Side-chain replacements in a nanobody against a stress-response A/B barrel protein

The surface covered by this nanobody is a largely nonpolar helical patch and the beta strand beside it, with charged side chains around the rim. It belongs to a stress-response A/B barrel domain-containing protein from Hyphomicrobiales.

Target sequence: MTIRHVVLFDYADVPEREIQEVIAGLNALPGKIPEILDWSLTEDLGKRAGSFRYCLIAHFEDMATMERYLAHPEHEKAVARAMPILTRLAEHDHLV

Starting nanobody sequence: QVQLVETGGGLVQPGGSLRLSCTASGFTSTIAMENWVRQAPGKGLEWLSSIYDDTGKILYADSVKGRFTISRDNAKNTLYLQMNSLQPDDTAVYFCAKLALEPNGTWEMYWGQGTQVTVSS

Backbone model:
Amino acid sequence: MTIRHVVLFDYADVPEREIQEVIAGLNALPGKIPEILDWSLTEDLGKRAGSFRYCLIAHFEDMATMERYLAHPEHEKAVARAMPILTRLAEHDHLV
Amino acid sequence: QVQLVETGGGLVQPGGSLRLSCTASGFTSTIAMENWVRQAPGKGLEWLSSIYDDTGKILYADSVKGRFTISRDNAKNTLYLQMNSLQPDDTAVYFCAKLALEPNGTWEMYWGQGTQVTVSS
């Protein structure tokens, strides 16, 4: 069984280039952090009031492995680059 | 009714120091990531430093590591940024921002109004 890590997040009204730079930095993480087993980062299609614009889904062997990912220097850099344009976020972890 | 208020900006000469303060009010949660961010004229937002309220973990951007120090006074509900060895390219509006856990379980970002720091001879 593995851990599925789900993050929903949204960004401020900033130029699309700034958003795409953040997305590119997140998408580079699977190549830098071996703990990541699977990776999906997709944009919301429904665009309902209350929807989050992006959904990140990543898989890890167990909770300890996921915690190493969260503390990894490359993850911290990606989060730091995202922080200035982030407006809200929600997260959920479960077994699969 | 949440509010973040920055103070301490101003004009300094190259090599000088300033201490910025950010006083928070109206927040119901004590679980937050507190941040300093700056925006130089004509540029995008640049993250500088963070502190996690629950663990005390501190992070710095490479551009300011060793020169800037983030700290917090819980009794005054105030976040600080000590800035040393300031140079002209540190000229910017400096913001505090708080990513706070809301009662509904989501995290929300709140911003202060910003304080101007100008480094010029």

Numbering runs sequentially along each chain and follows no antibody scheme. All complexes here are predicted, and every effect on binding is judged from computed interface scores rather than measured.

In the starting model, the binder's third loop, CDR3, pairs backbone to backbone with the target strand at Thr87 and Leu89. Binder framework residues Leu45, Trp47 and Trp111 gather around target Pro84, while CDR1 meets target Met83 and CDR2 reaches target Glu76. Each mutant is made from, and compared with, the best design so far, called the parent.

The first replacement is Met109 to Leu in the binder's CDR3. The methionine lies against target Met83, Leu86 and Thr87, and its backbone hydrogen bonds to that of Thr87. The mutant ranks far lower than the parent. It cannot be placed reliably on the target, so its contacts are unknown. Leucine is also nonpolar, but its fork may fit poorly where a slender, flexible chain lies.

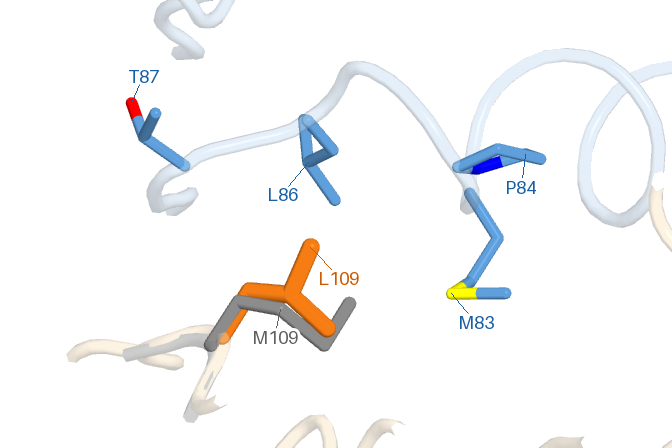
Binder Met109 to Leu beside target Met83, Pro84, Leu86 and Thr87, with the old side chain gray, the new one orange and target residues blue. Dashes in these pictures mark polar contacts in a single prediction; a bond that most other predictions lack is treated as absent in the text.

Binder Met109 to His puts a polar ring against the same target residues. This replacement is predicted to weaken binding, and methionine stays. Histidine keeps the old contacts and adds a hydrogen bond to the backbone of target Leu86, while binder Val37 meets target Pro84. The extra bond apparently cannot make up for losing a pliable, nonpolar side chain.

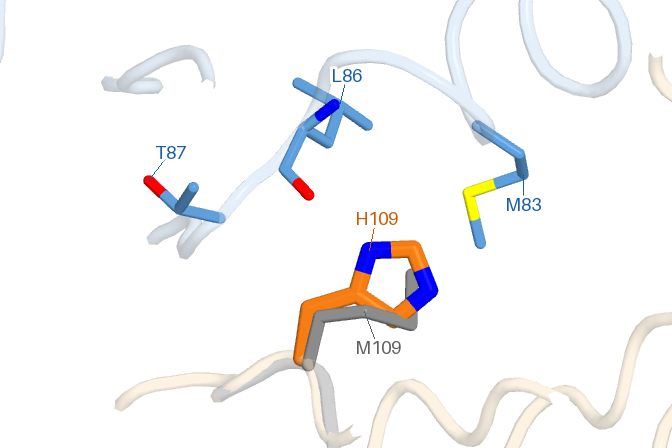
Binder Met109 to His, with target Met83, Leu86 and Thr87.

Thr106 to Ile changes a CDR3 residue that only grazes target Phe52, Leu89 and Ala90. The mutant scores far above the parent and takes its place. Isoleucine brushes the same residues plus target Arg88, and binder Val37 settles against target Pro84. Such light contacts hardly explain so large a gain. Possibly isoleucine keeps threonine's strand-favoring branch at the beta carbon while better suiting the nonpolar neighbors.

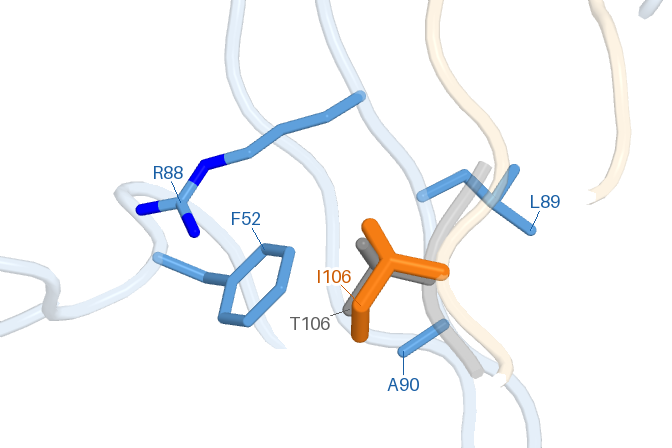
Binder Thr106 to Ile, with target Phe52, Arg88, Leu89 and Ala90.

On the Ile106 parent, Lys57 to Tyr alters a CDR2 residue that rests against target Glu76 and forms a salt bridge with it. Affinity is expected to fall sharply, so lysine is kept. Tyrosine still lies against Glu76 but makes no polar bond to it, which suggests that contact alone is too little for this carboxylate.

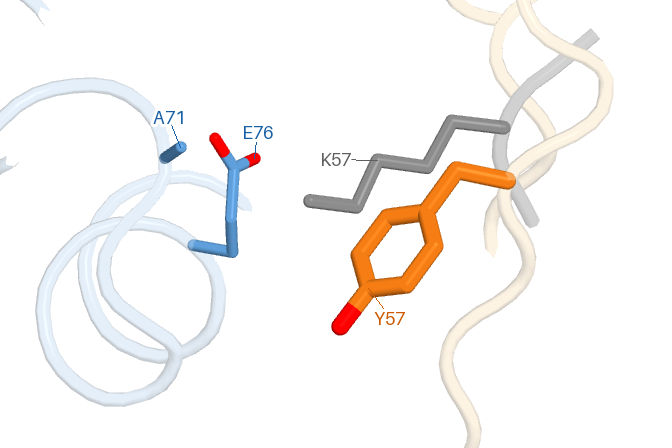
Binder Lys57 to Tyr, with target Ala71 and Glu76.

In CDR1, Asn35 to Asp changes a side chain that sits against target Met83. This mutant ranks lower and is set aside. Aspartate has nearly the same shape and keeps the contact, so the likely cost is a negative charge partly shielded from water beside a nonpolar methionine.

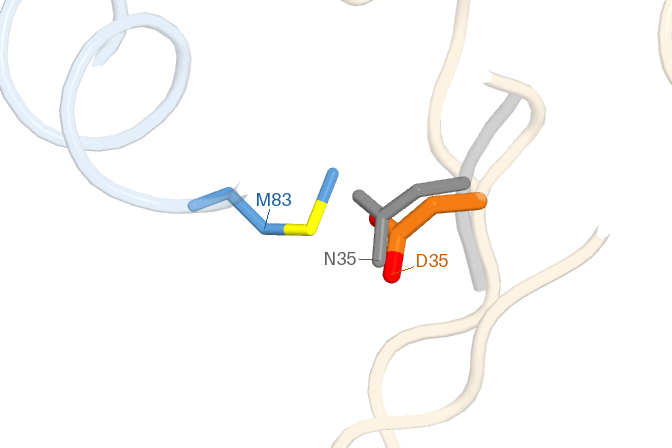
Binder Asn35 to Asp, with target Met83.

Binder Ile106 to Leu swaps isomers at the position that skims target Phe52, Arg88, Leu89 and Ala90. The result scores far below the parent, which keeps isoleucine. Leucine presses more closely on Ala90 but loses the other light contacts. Nonpolar character alone seems insufficient, and branching next to the backbone may help hold this part of CDR3 extended.

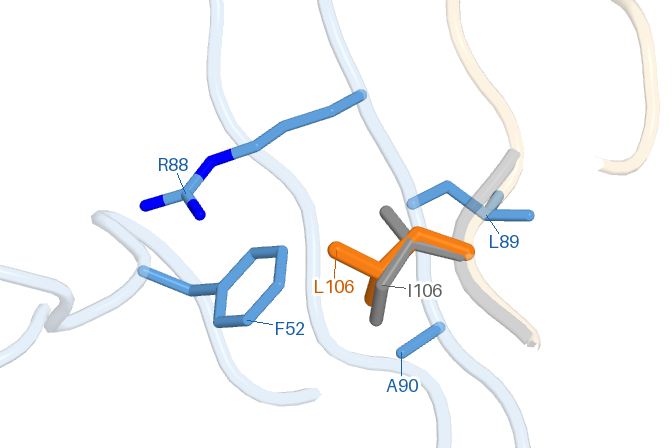
Binder Ile106 to Leu, with target Phe52, Arg88, Leu89 and Ala90.

Leu99 to Ile makes the opposite swap at a CDR3 residue that leans on target Leu86. It is expected to reduce affinity and is not carried forward. Isoleucine still meets Leu86, so the contacts leave the loss unexplained. Moving bulk toward the backbone may fill the space next to the target less well.

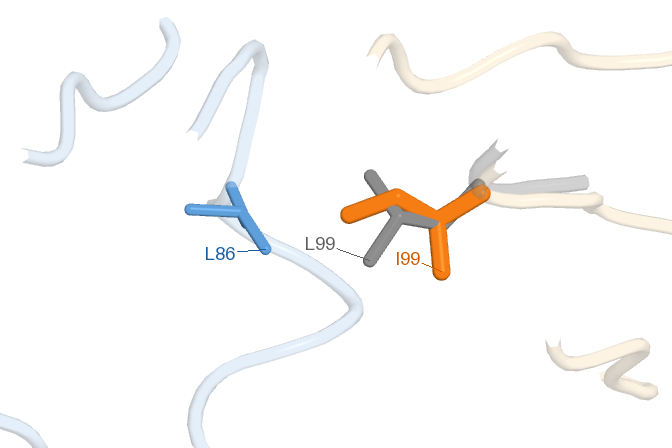
Binder Leu99 to Ile, with target Leu86.

Glu108 to Lys reverses a CDR3 charge that, in this parent, lies just within reach of target Thr87 and Arg88. The replacement is predicted to weaken binding greatly, and glutamate remains. Lysine makes the same faint contacts. Repulsion from the positive Arg88 is a plausible cause, since charges act on each other without close packing.

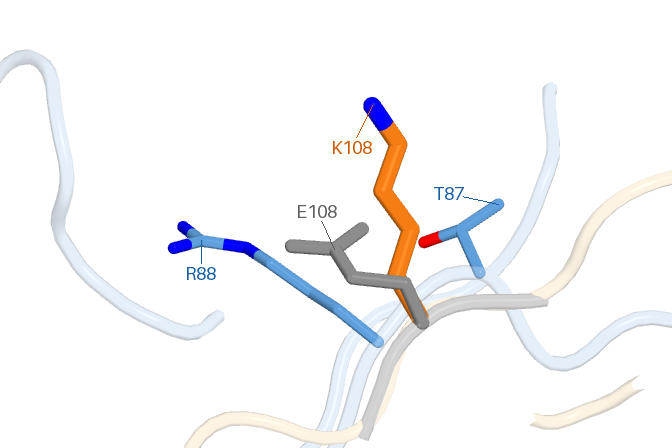
Binder Glu108 to Lys, with target Thr87 and Arg88.

Binder Asn35 to Ile exchanges the amide beside target Met83 for a hydrocarbon. The mutant ranks about level with the parent, so Asn35 stays. Isoleucine also contacts Met83. Taken with the aspartate result, this suggests that the position accepts neutral side chains, polar or not, more readily than a negative one.

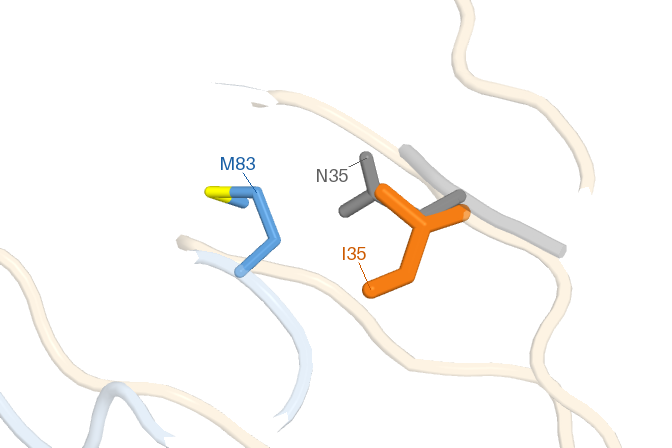
Binder Asn35 to Ile, with target Met83.

Next is Trp107 to Pro in CDR3. The tryptophan lies on target Leu89, and the two residues are hydrogen bonded through their backbones. This mutant ranks far lower and is dropped. The prediction yields no dependable arrangement of the complex. Proline lacks a backbone NH and restricts the chain's shape, so it probably disrupts pairing with the target strand.

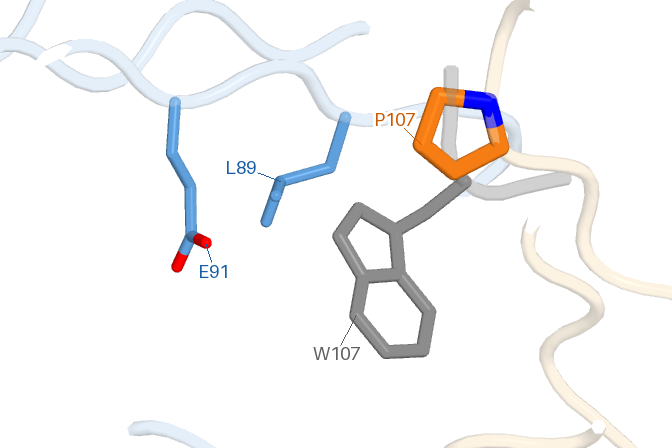
Binder Trp107 to Pro, laid onto the parent's pose, with target Leu89 and Glu91.

Binder Ile106 to Glu brings a charge to the residue lightly touching target Phe52, Arg88, Leu89 and Ala90. A large drop in affinity is expected, and the parent is unchanged. Glutamate loses Ala90, only brushes the others and forms no salt bridge with Arg88. Of the residues tried here, isoleucine alone is both nonpolar and beta-branched, and that combination may be what matters.

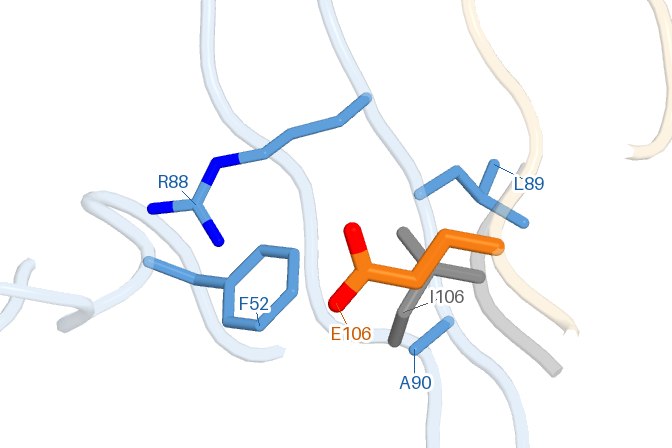
Binder Ile106 to Glu, with target Phe52, Arg88, Leu89 and Ala90.

Binder Trp107 to Arg returns to the residue paired with target Leu89. The mutant scores below the parent and is not kept. Arginine preserves the backbone bond and the packing on Leu89, and adds a salt bridge to target Glu91. Elsewhere, binder Trp47 gains target Met83, but binder Val37 and Leu99 lose their packing on target Pro84 and Leu86, respectively. The new charge pair may come at the price of poorer seating on the nonpolar patch.

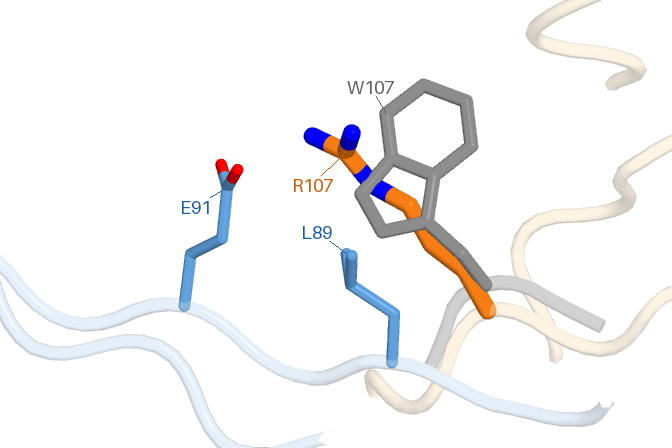
Binder Trp107 to Arg, with target Leu89 and Glu91.

Binder Trp107 to Gln replaces the ring on target Leu89 with a smaller, neutral amide. Predicted binding is essentially unchanged, and tryptophan is retained. Glutamine keeps the backbone bond and packing and hydrogen bonds to target Glu91, while binder Val37 shifts from target Pro84 to Met83. The large ring thus appears dispensable, provided the strand pairing and nearby packing largely survive.

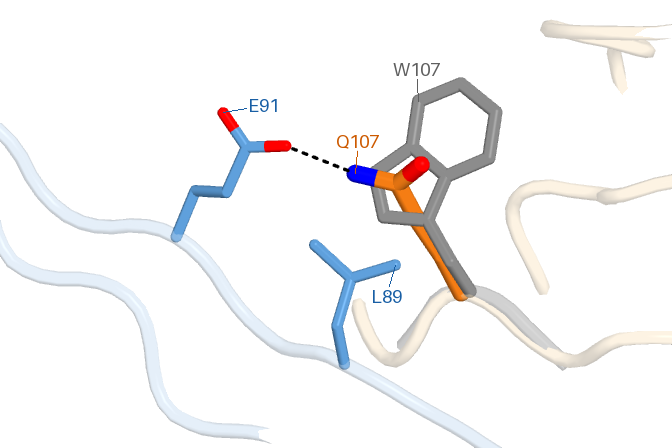
Binder Trp107 to Gln, with target Leu89 and Glu91.

Leu99 to Phe enlarges the CDR3 side chain resting on target Leu86. This replacement is predicted to strengthen binding, and the mutant becomes the parent. The ring reaches target Met83 and Leu89 as well as Leu86, and binder Met33 now contacts target Val79. Phenylalanine probably fills the nonpolar space between helix and strand more fully than leucine or isoleucine does.

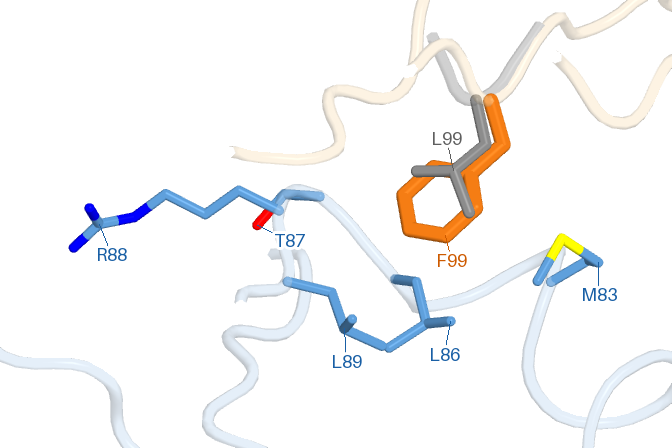
Binder Leu99 to Phe, with target Met83, Leu86, Thr87, Arg88 and Leu89.

With Ile106 and Phe99 in the parent, Phe99 to Glu puts an acid where the ring meets target Met83, Leu86 and Leu89. The mutant scores far below the parent, so phenylalanine stays. No trustworthy binding geometry emerges. The likely difficulty is burying a carboxylate among nonpolar side chains that offer nothing in exchange for its lost water.

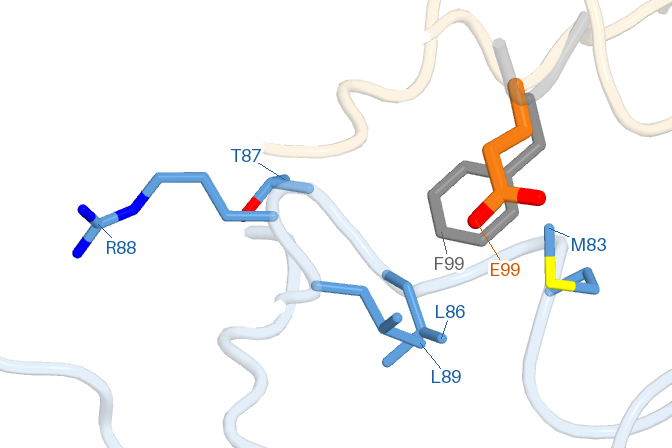
Binder Phe99 to Glu, with target Met83, Leu86, Thr87, Arg88 and Leu89.

Met33 to Ile shortens a CDR1 side chain in contact with target Val79 and Met83. The mutant ranks higher and is carried forward as the parent. Isoleucine keeps Met83 and gives up Val79, so added contact does not account for the gain. A stiffer side chain may lose less freedom on binding, or may fit better among the binder's own residues.

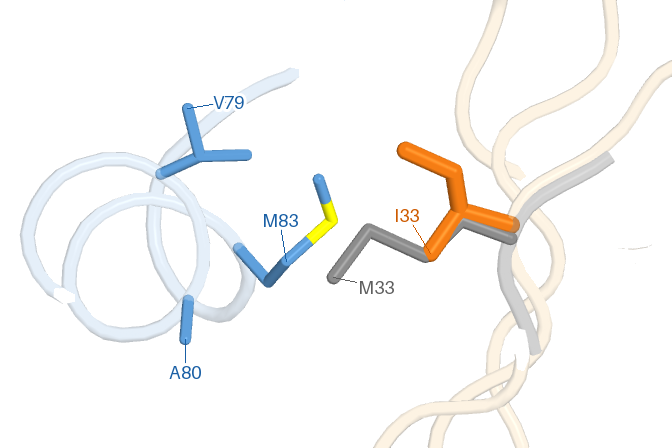
Binder Met33 to Ile, with target Val79, Ala80 and Met83.

Binder Glu108 to Tyr places a neutral aromatic ring where the acid grazes target Thr87 and Arg88. Mutant and parent score about the same, and Glu108 is kept. Tyrosine lies more closely against Arg88. A negative charge therefore seems unnecessary here, which points to the added positive charge as the trouble with lysine.

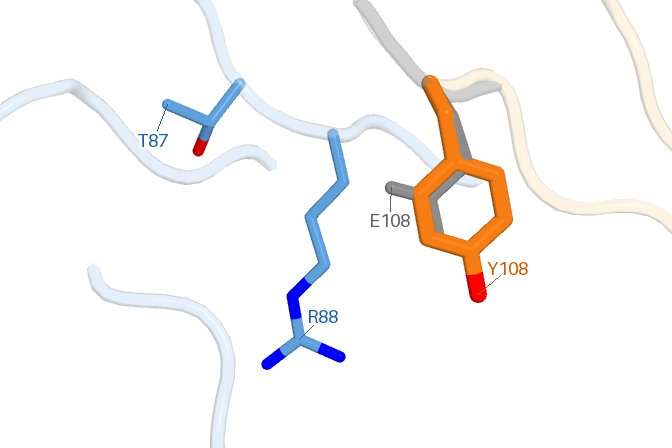
Binder Glu108 to Tyr, with target Thr87 and Arg88.

In CDR2, Leu59 to Arg changes a residue that lies alongside target Glu76. The replacement is expected to reduce affinity, and leucine remains. Arginine trades that packing for a salt bridge with Glu76. Binder Ile106 also closes on target Phe52, while binder Val37 loses target Pro84. Since binder Lys57 already pairs with Glu76 in the parent, another positive charge may add too little to repay the lost packing.

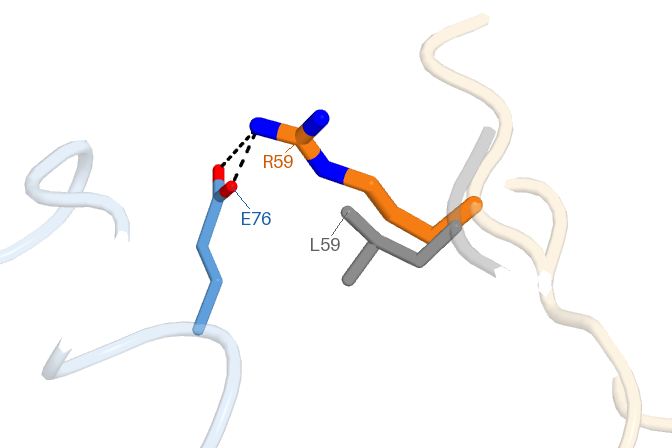
Binder Leu59 to Arg, with target Glu76.

Binder Lys57 to His replaces the salt-bridge partner of target Glu76. Little change in affinity is expected, and the parent stands. Histidine forms a hydrogen bond with Glu76. Set beside tyrosine, which makes no such bond, this suggests that a direct polar interaction matters more than a full positive charge.

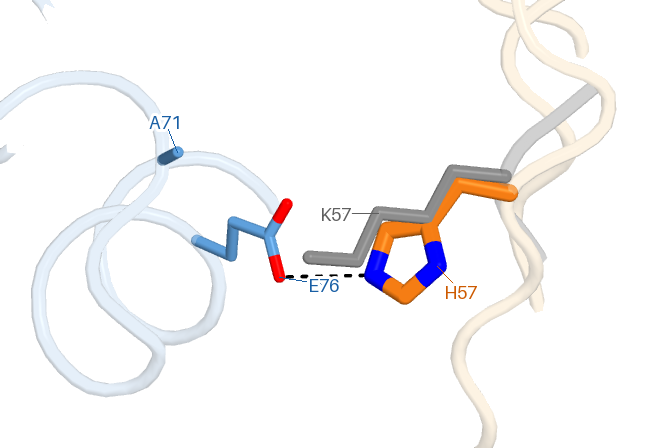
Binder Lys57 to His, with target Ala71 and Glu76.

The best design of the series carries Met33 to Ile, Leu99 to Phe and Thr106 to Ile. It ranks far higher than the starting nanobody, and its interface is predicted with confidence.

Final nanobody sequence: QVQLVETGGGLVQPGGSLRLSCTASGFTSTIAIENWVRQAPGKGLEWLSSIYDDTGKILYADSVKGRFTISRDNAKNTLYLQMNSLQPDDTAVYFCAKFALEPNGIWEMYWGQGTQVTVSS

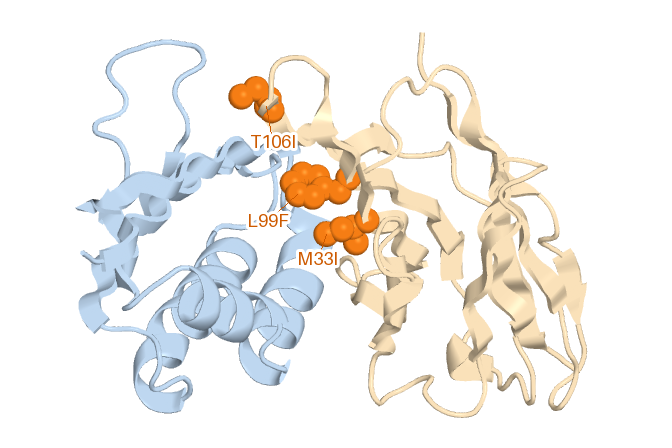
The whole final complex, with the target pale blue, the binder pale orange and the side chains that differ from the start (Ile33, Phe99 and Ile106) as orange spheres.

Against this target, the predictions favor a binder that pairs its backbone with the strand at Thr87 and Leu89 and covers Met83, Pro84 and Leu86 with well-fitted nonpolar side chains. Binder positions 107 and 109 carry the pairing. Position 109 does best with flexible methionine, while 107 accepts tryptophan or glutamine. Over the nonpolar patch, the models prefer phenylalanine at binder position 99, isoleucine at 33 and a neutral residue at 35. Framework residues Val37, Leu45, Trp47 and Trp111 surround target Pro84, though no mutant tests them.

At the rim, the predictions favor nonpolar, beta-branched isoleucine at binder position 106, despite its light contacts. Target Glu76 is best met by lysine or histidine at binder position 57, with leucine at 59, and target Arg88 by glutamate or tyrosine at binder position 108.

The choices to avoid in the binder are acids at 35, 99 and 106, lysine at 108, proline at 107 and tyrosine at 57. Similar-looking nonpolar residues are not interchangeable either, as leucine at 106 or 109 and isoleucine at 99 all rank lower. Histidine at 109 and arginine at 59 or 107 each add a polar bond yet are predicted to weaken binding, so on this surface the models appear to value nonpolar fit above an extra hydrogen bond or salt bridge.